User: A lysine on a helix of the flavoprotein NrdI lies against the CDR3 loop of a designed nanobody. How does the rest of the interface fit around it?

The target, NrdI: MIPIYFYSSGTGNTLKLAEKLDRPVIRIPIRQDDPLPVPDGPFVLMVPTYGDGNGRGIVPKRVIHFLNDPENRKYLRGVVGTGNRNFGTLFCQAARIVAQKCGVPVLHMAELAGTAADVRAINDILARL

The starting nanobody: EVQLVESGGGLVQPGGSLRLSCAASGFEFSGFLMSWVRQAPGKGLEWIGRISFLGDAIYNPSLKSLVTISRDNSKNTLYLQMNSLRAEDTATYYCARNKFSYDPSDRNVLDYWGQGTTVTVSS

Model: That lysine is target Lys101, contacted by binder Phe100, Ser101 and Tyr102. CDR1 meets the target's helical stretch from Pro70 to Lys74, while CDR2 reaches from there to the target's Arg77 and Cys102 to Val104. Numbering runs sequentially along each chain and follows no antibody scheme. Every structure and outcome here comes from structure prediction, with no binding measurements behind it.

User: Binder Ser30, in CDR1, only grazes target Lys74. What does p.Ser30Arg do?

Model: It is predicted to be damaging, so the starting design remains the baseline, meaning the best design so far. The variant has no reliable pose. An arginine beside target Lys74 may suffer charge repulsion.

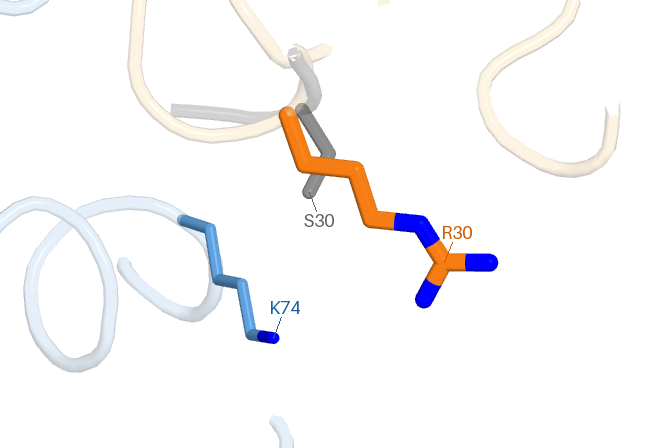
The p.Ser30Arg replacement near target Lys74, with the old side chain in gray, the new one in orange and the target in blue. Only one of the repeated predictions is pictured each time, with dashes for its possible hydrogen bonds; the discussion ignores those that don't recur across predictions.

User: Binder Arg107, in CDR3, makes no steady contact with the target. What about p.Arg107Asp?

Model: This replacement is predicted to be advantageous and joins the baseline. Asp107 forms a salt bridge with target Lys101, so the gain probably comes from offering that lysine an opposite charge.

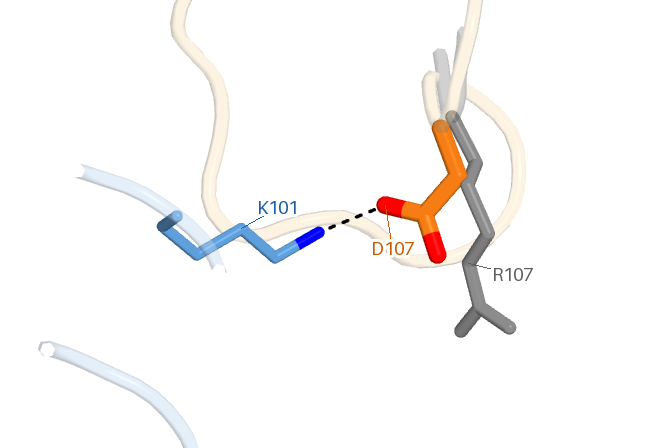
The p.Arg107Asp replacement with target Lys101.

User: Binder Ser30 now rests against target Lys74, and binder Gly31 makes a backbone hydrogen bond to target Arg73. How do p.Ser30Val and p.Gly31Asp fare together?

Model: The pair is predicted to be severely damaging, and the nanobody cannot be placed with confidence. Either replacement could disturb the fit of CDR1, and this variant cannot separate them.

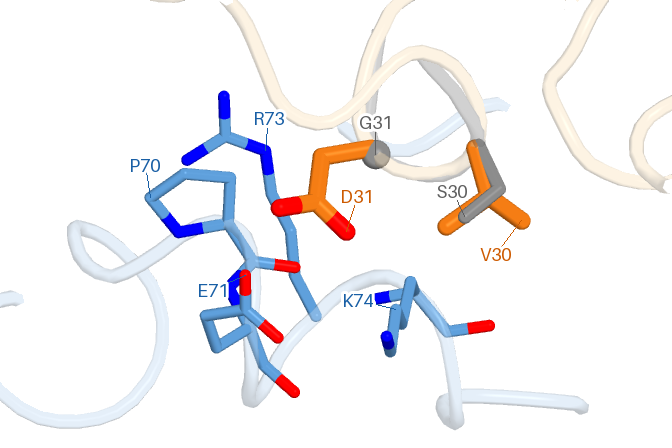
The p.Ser30Val and p.Gly31Asp variant laid onto the baseline pose, with target Pro70, Glu71, Arg73 and Lys74.

User: Binder Glu28, in CDR1, lies against target Pro70, Glu71 and Lys74, forming a salt bridge with the lysine despite the like charge of Glu71. What follows from p.Glu28Lys?

Model: Reversing the charge is predicted to be strongly damaging, and no dependable pose emerges. Lysine might suit target Glu71, but losing the bridge to Lys74 seems to matter more.

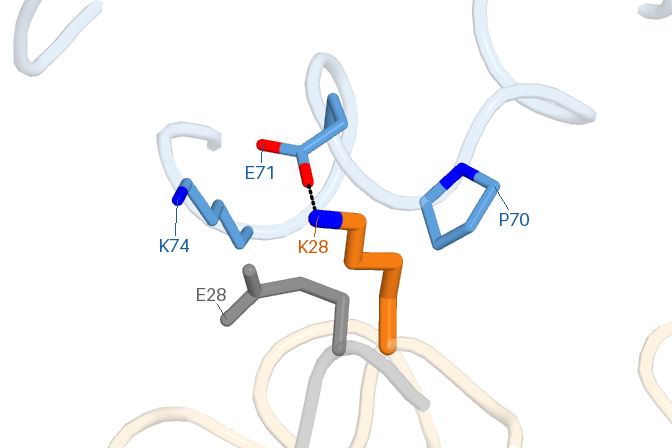
The p.Glu28Lys replacement with target Pro70, Glu71 and Lys74.

User: And p.Asp107Glu, at the binder residue paired with target Lys101?

Model: It is predicted to be tolerated, with essentially no change, and the baseline keeps Asp107. The longer glutamate hydrogen-bonds to target Gln100 in place of the salt bridge, apparently an even trade.

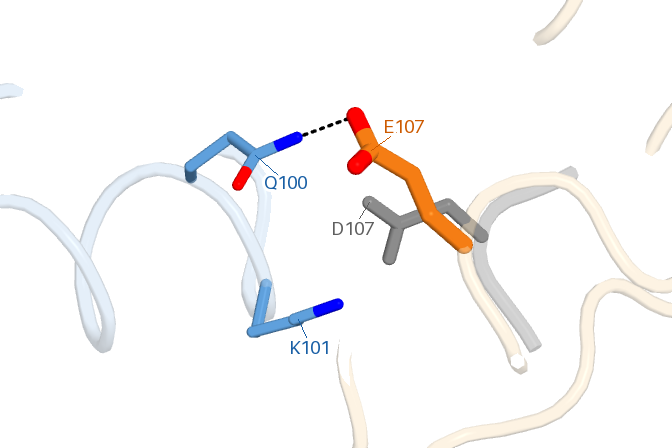
The p.Asp107Glu replacement with target Gln100 and Lys101.

User: What if p.Glu28Tyr puts an aromatic ring where the binder's glutamate meets target Pro70, Glu71 and Lys74?

Model: That variant is predicted to be highly damaging. Its placement is uncertain, but a neutral ring cannot form the salt bridge to target Lys74, which is a likely cost.

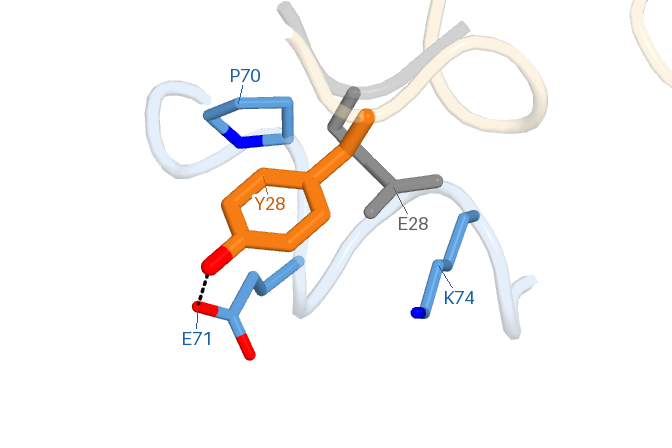
The p.Glu28Tyr replacement beside target Pro70, Glu71 and Lys74.

User: Binder Tyr102 leans on target Ile64 and Lys101. How does p.Tyr102His compare?

Model: Histidine is predicted to be severely damaging, leaving no trustworthy pose. Its smaller, more polar ring is probably a poor match for the isoleucine and the hydrocarbon stem of the lysine.

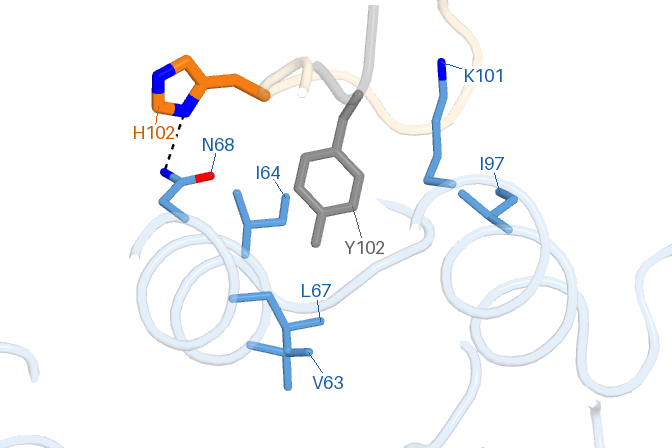
The p.Tyr102His replacement among target residues including Ile64, Leu67, Ile97 and Lys101.

User: What does p.Gly31Gln do, where the binder's backbone bonds to target Arg73?

Model: It is predicted to be strongly damaging, and the complex has no well-defined arrangement. There may be little room for a side chain here, or the loop may need a backbone shape that glycine adopts most easily.

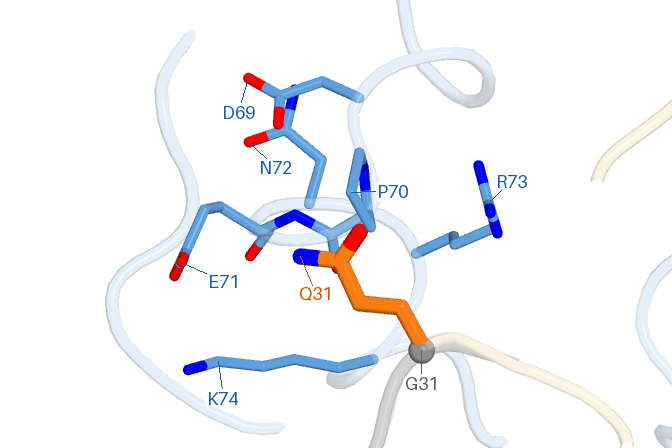
The p.Gly31Gln variant laid onto the baseline pose, with target Asp69 through Lys74.

User: And p.Gly31Ser, at the same contact with target Arg73?

Model: Serine too is predicted to be highly damaging, again without a reliable pose. That such a small side chain costs so much suggests a need for glycine itself.

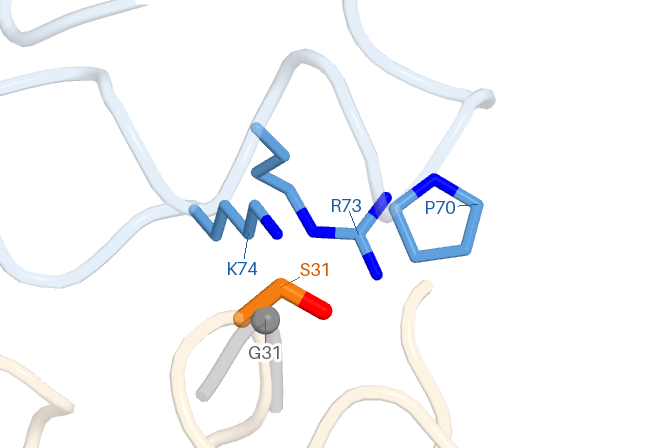
The p.Gly31Ser replacement with target Pro70, Arg73 and Lys74.

User: In CDR2, binder Phe53 sits against target Arg73 and Cys102. What happens with p.Phe53Leu?

Model: Leucine is predicted to be advantageous, so the baseline now carries Leu53 and Asp107. Leu53 keeps the same partners, while binder Leu33 gains contact with target Cys102 and binder Phe100 with target Asn68. A smaller hydrophobic side chain may let the neighbouring loops settle closer.

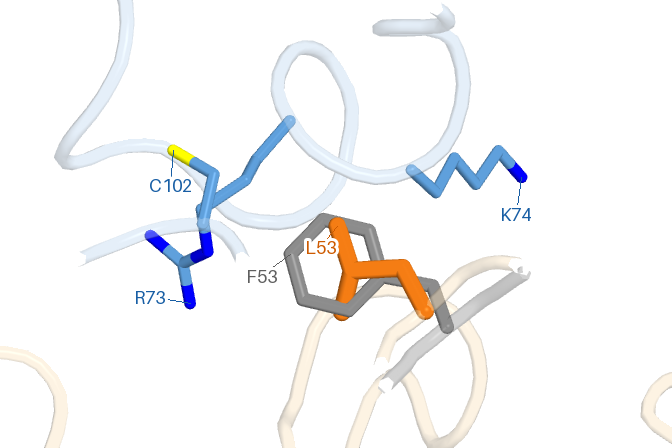
The p.Phe53Leu replacement with target Arg73, Lys74 and Cys102.

User: Binder Gly31 and Ser101 make backbone hydrogen bonds to target Arg73 and Lys101, respectively. What about p.Gly31Leu with p.Ser101Glu?

Model: Together they are predicted to be severely damaging, and the nanobody's position is unresolved. Losing the glycine could be enough, judging by the earlier variants, so the effect of Glu101 remains unknown.

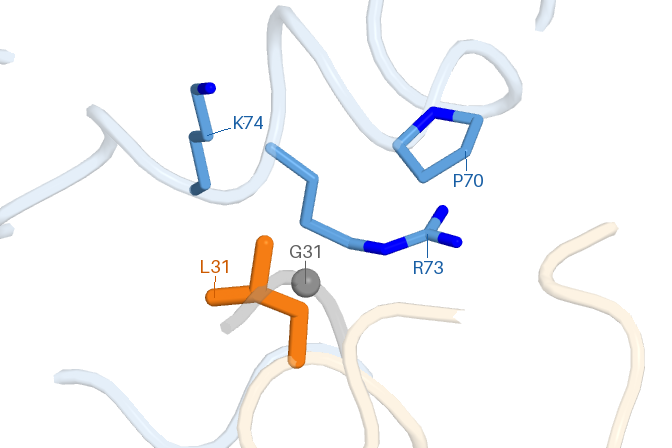
The p.Gly31Leu replacement with target Pro70, Arg73 and Lys74.

User: Binder Phe32, in CDR1, rests on target Pro70. How does p.Phe32Leu fare?

Model: This replacement is predicted to be strongly damaging. Leu32 only brushes target Pro70 and Arg73. Aromatic faces stack well against proline rings, and a branched leucine probably cannot reproduce that fit.

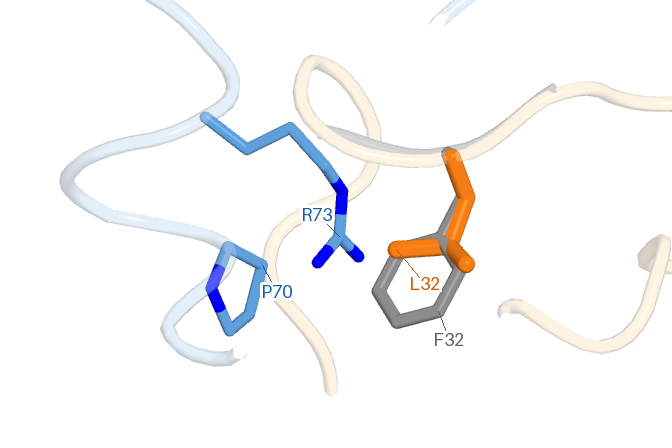
The p.Phe32Leu replacement with target Pro70 and Arg73.

User: What about p.Ser101Gly, at the binder's backbone hydrogen bond to target Lys101?

Model: Glycine here is predicted to be highly damaging. It hardly reaches the lysine, although binder Asp103 picks up a backbone hydrogen bond to that residue and binder Phe100 gains contact with target Leu67. The contacts do not readily explain so large a loss; a more flexible CDR3 is one possibility.

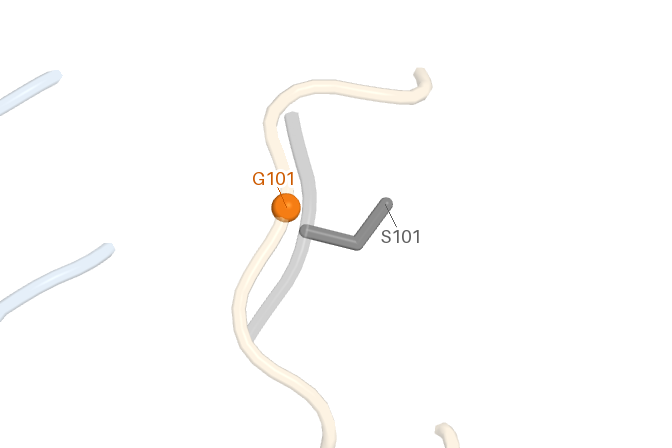
The p.Ser101Gly replacement, with no target residue near enough to be drawn.

User: Binder Glu28 still touches target Pro70 and Glu71 and pairs with Lys74. What does p.Glu28Leu do?

Model: It is predicted to be damaging. Leu28 stays against the same target residues but has no salt bridge, which suggests that the bridge is worth more than relief from the like charge of target Glu71.

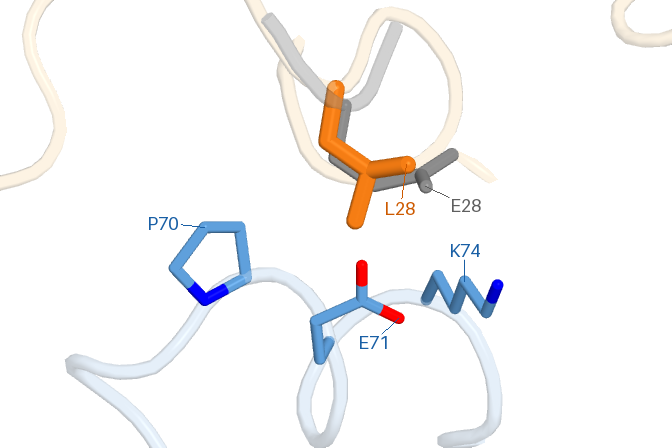
The p.Glu28Leu replacement with target Pro70, Glu71 and Lys74.

User: And p.Glu28Trp, in place of that same bridging glutamate?

Model: Tryptophan is predicted to be severely damaging, with no convincing pose. It removes the negative charge, and its bulk may also be hard to accommodate against the helix.

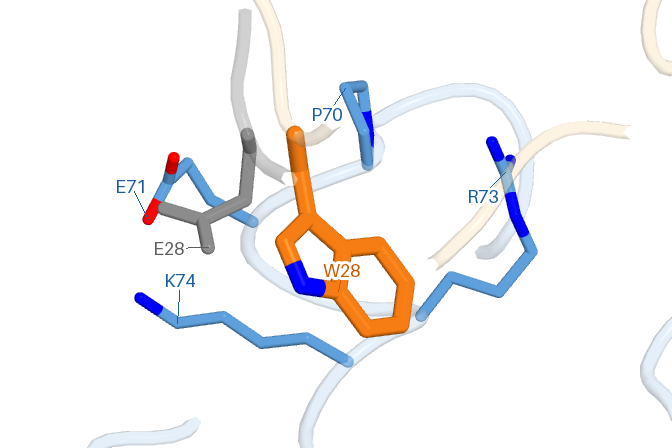
The p.Glu28Trp replacement with target Pro70, Glu71, Arg73 and Lys74.

User: Binder Phe32 contacts target Pro70, and binder Tyr102 now contacts target Ile64, Ile97 and Lys101. What comes of p.Phe32Tyr with p.Tyr102Phe?

Model: The combination is predicted to be strongly advantageous, and both replacements enter the baseline. Tyr32 stays on target Pro70, while Phe102 keeps the tyrosine's partners and adds target Leu67 and Val98. Without a hydroxyl, the ring may sit deeper in this hydrophobic patch. Neither replacement appears alone, however, so the credit belongs to the pair.

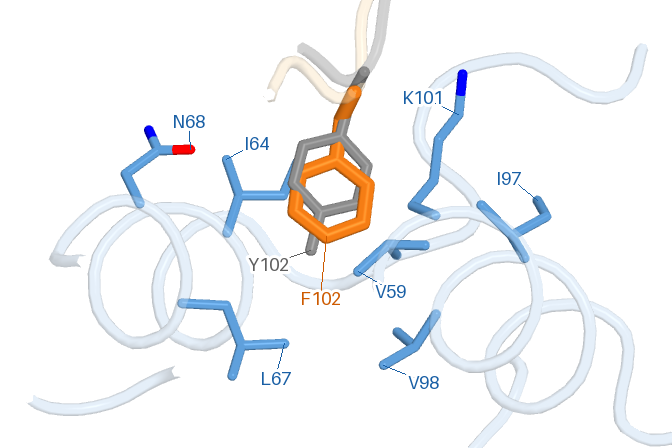
The p.Tyr102Phe replacement among target residues including Ile64, Leu67, Ile97, Val98 and Lys101.

User: Binder Glu28 retains its contacts with target Pro70, Glu71 and Lys74, and binder Leu53 touches target Arg73 and Cys102. What about p.Glu28Tyr with p.Leu53Trp?

Model: This variant is predicted to be damaging, and the baseline stands. Tyr28 lies against target Pro70 and Glu71 and hydrogen-bonds to the latter, but the salt bridge is gone. Trp53 contacts target Arg73, Lys74 and Cys102 and hydrogen-bonds to the Arg73 backbone. Binder Ser30 gains contact with target Lys74, while binder Leu33 loses target Cys102. The new hydrogen bonds apparently fail to repay the losses, though each replacement's share is unclear.

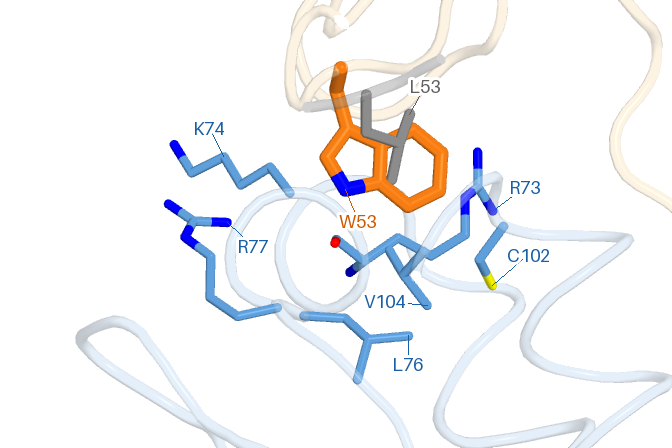
The p.Leu53Trp replacement among target residues including Arg73, Lys74 and Cys102.

User: Which design ranks highest overall?

Model: The one carrying p.Phe32Tyr, p.Phe53Leu, p.Tyr102Phe and p.Arg107Asp. Together these are predicted to be strongly advantageous over the start, and the interface is modelled with confidence.

Its sequence: EVQLVESGGGLVQPGGSLRLSCAASGFEFSGYLMSWVRQAPGKGLEWIGRISLLGDAIYNPSLKSLVTISRDNSKNTLYLQMNSLRAEDTATYYCARNKFSFDPSDDNVLDYWGQGTTVTVSS

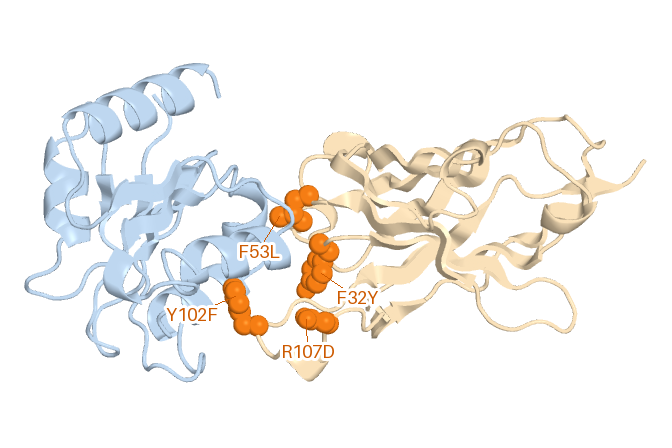
The whole final complex, with the target in pale blue, the binder in pale orange and the side chains that differ from the start as orange spheres.

User: What does this target want from a binder?

Model: The predictions favor hydrophobic packing flanked by acidic residues that meet the target's lysines. In CDR3, binder Phe102 covers target Ile64, Leu67, Ile97 and Val98, with binder Phe100, never varied, packed alongside. Binder position 107 suits an acid near target Lys101, with aspartate and glutamate about equal.

In CDR1, they favor Glu28 paired with target Lys74, Gly31 bonded through its backbone to target Arg73, and an aromatic ring at position 32 on target Pro70. In CDR2, leucine is preferred to phenylalanine at position 53, against target Arg73 and Cys102, while the unvaried Ser52 and Leu54 meet target Gly103 and Val104.

They disfavor a neutral or positive residue at binder position 28, arginine at 30, a side chain at 31, leucine at 32 and histidine at 102. Glycine at binder position 101 is also best avoided, even though Ser101 is not among the final design's steady contacts.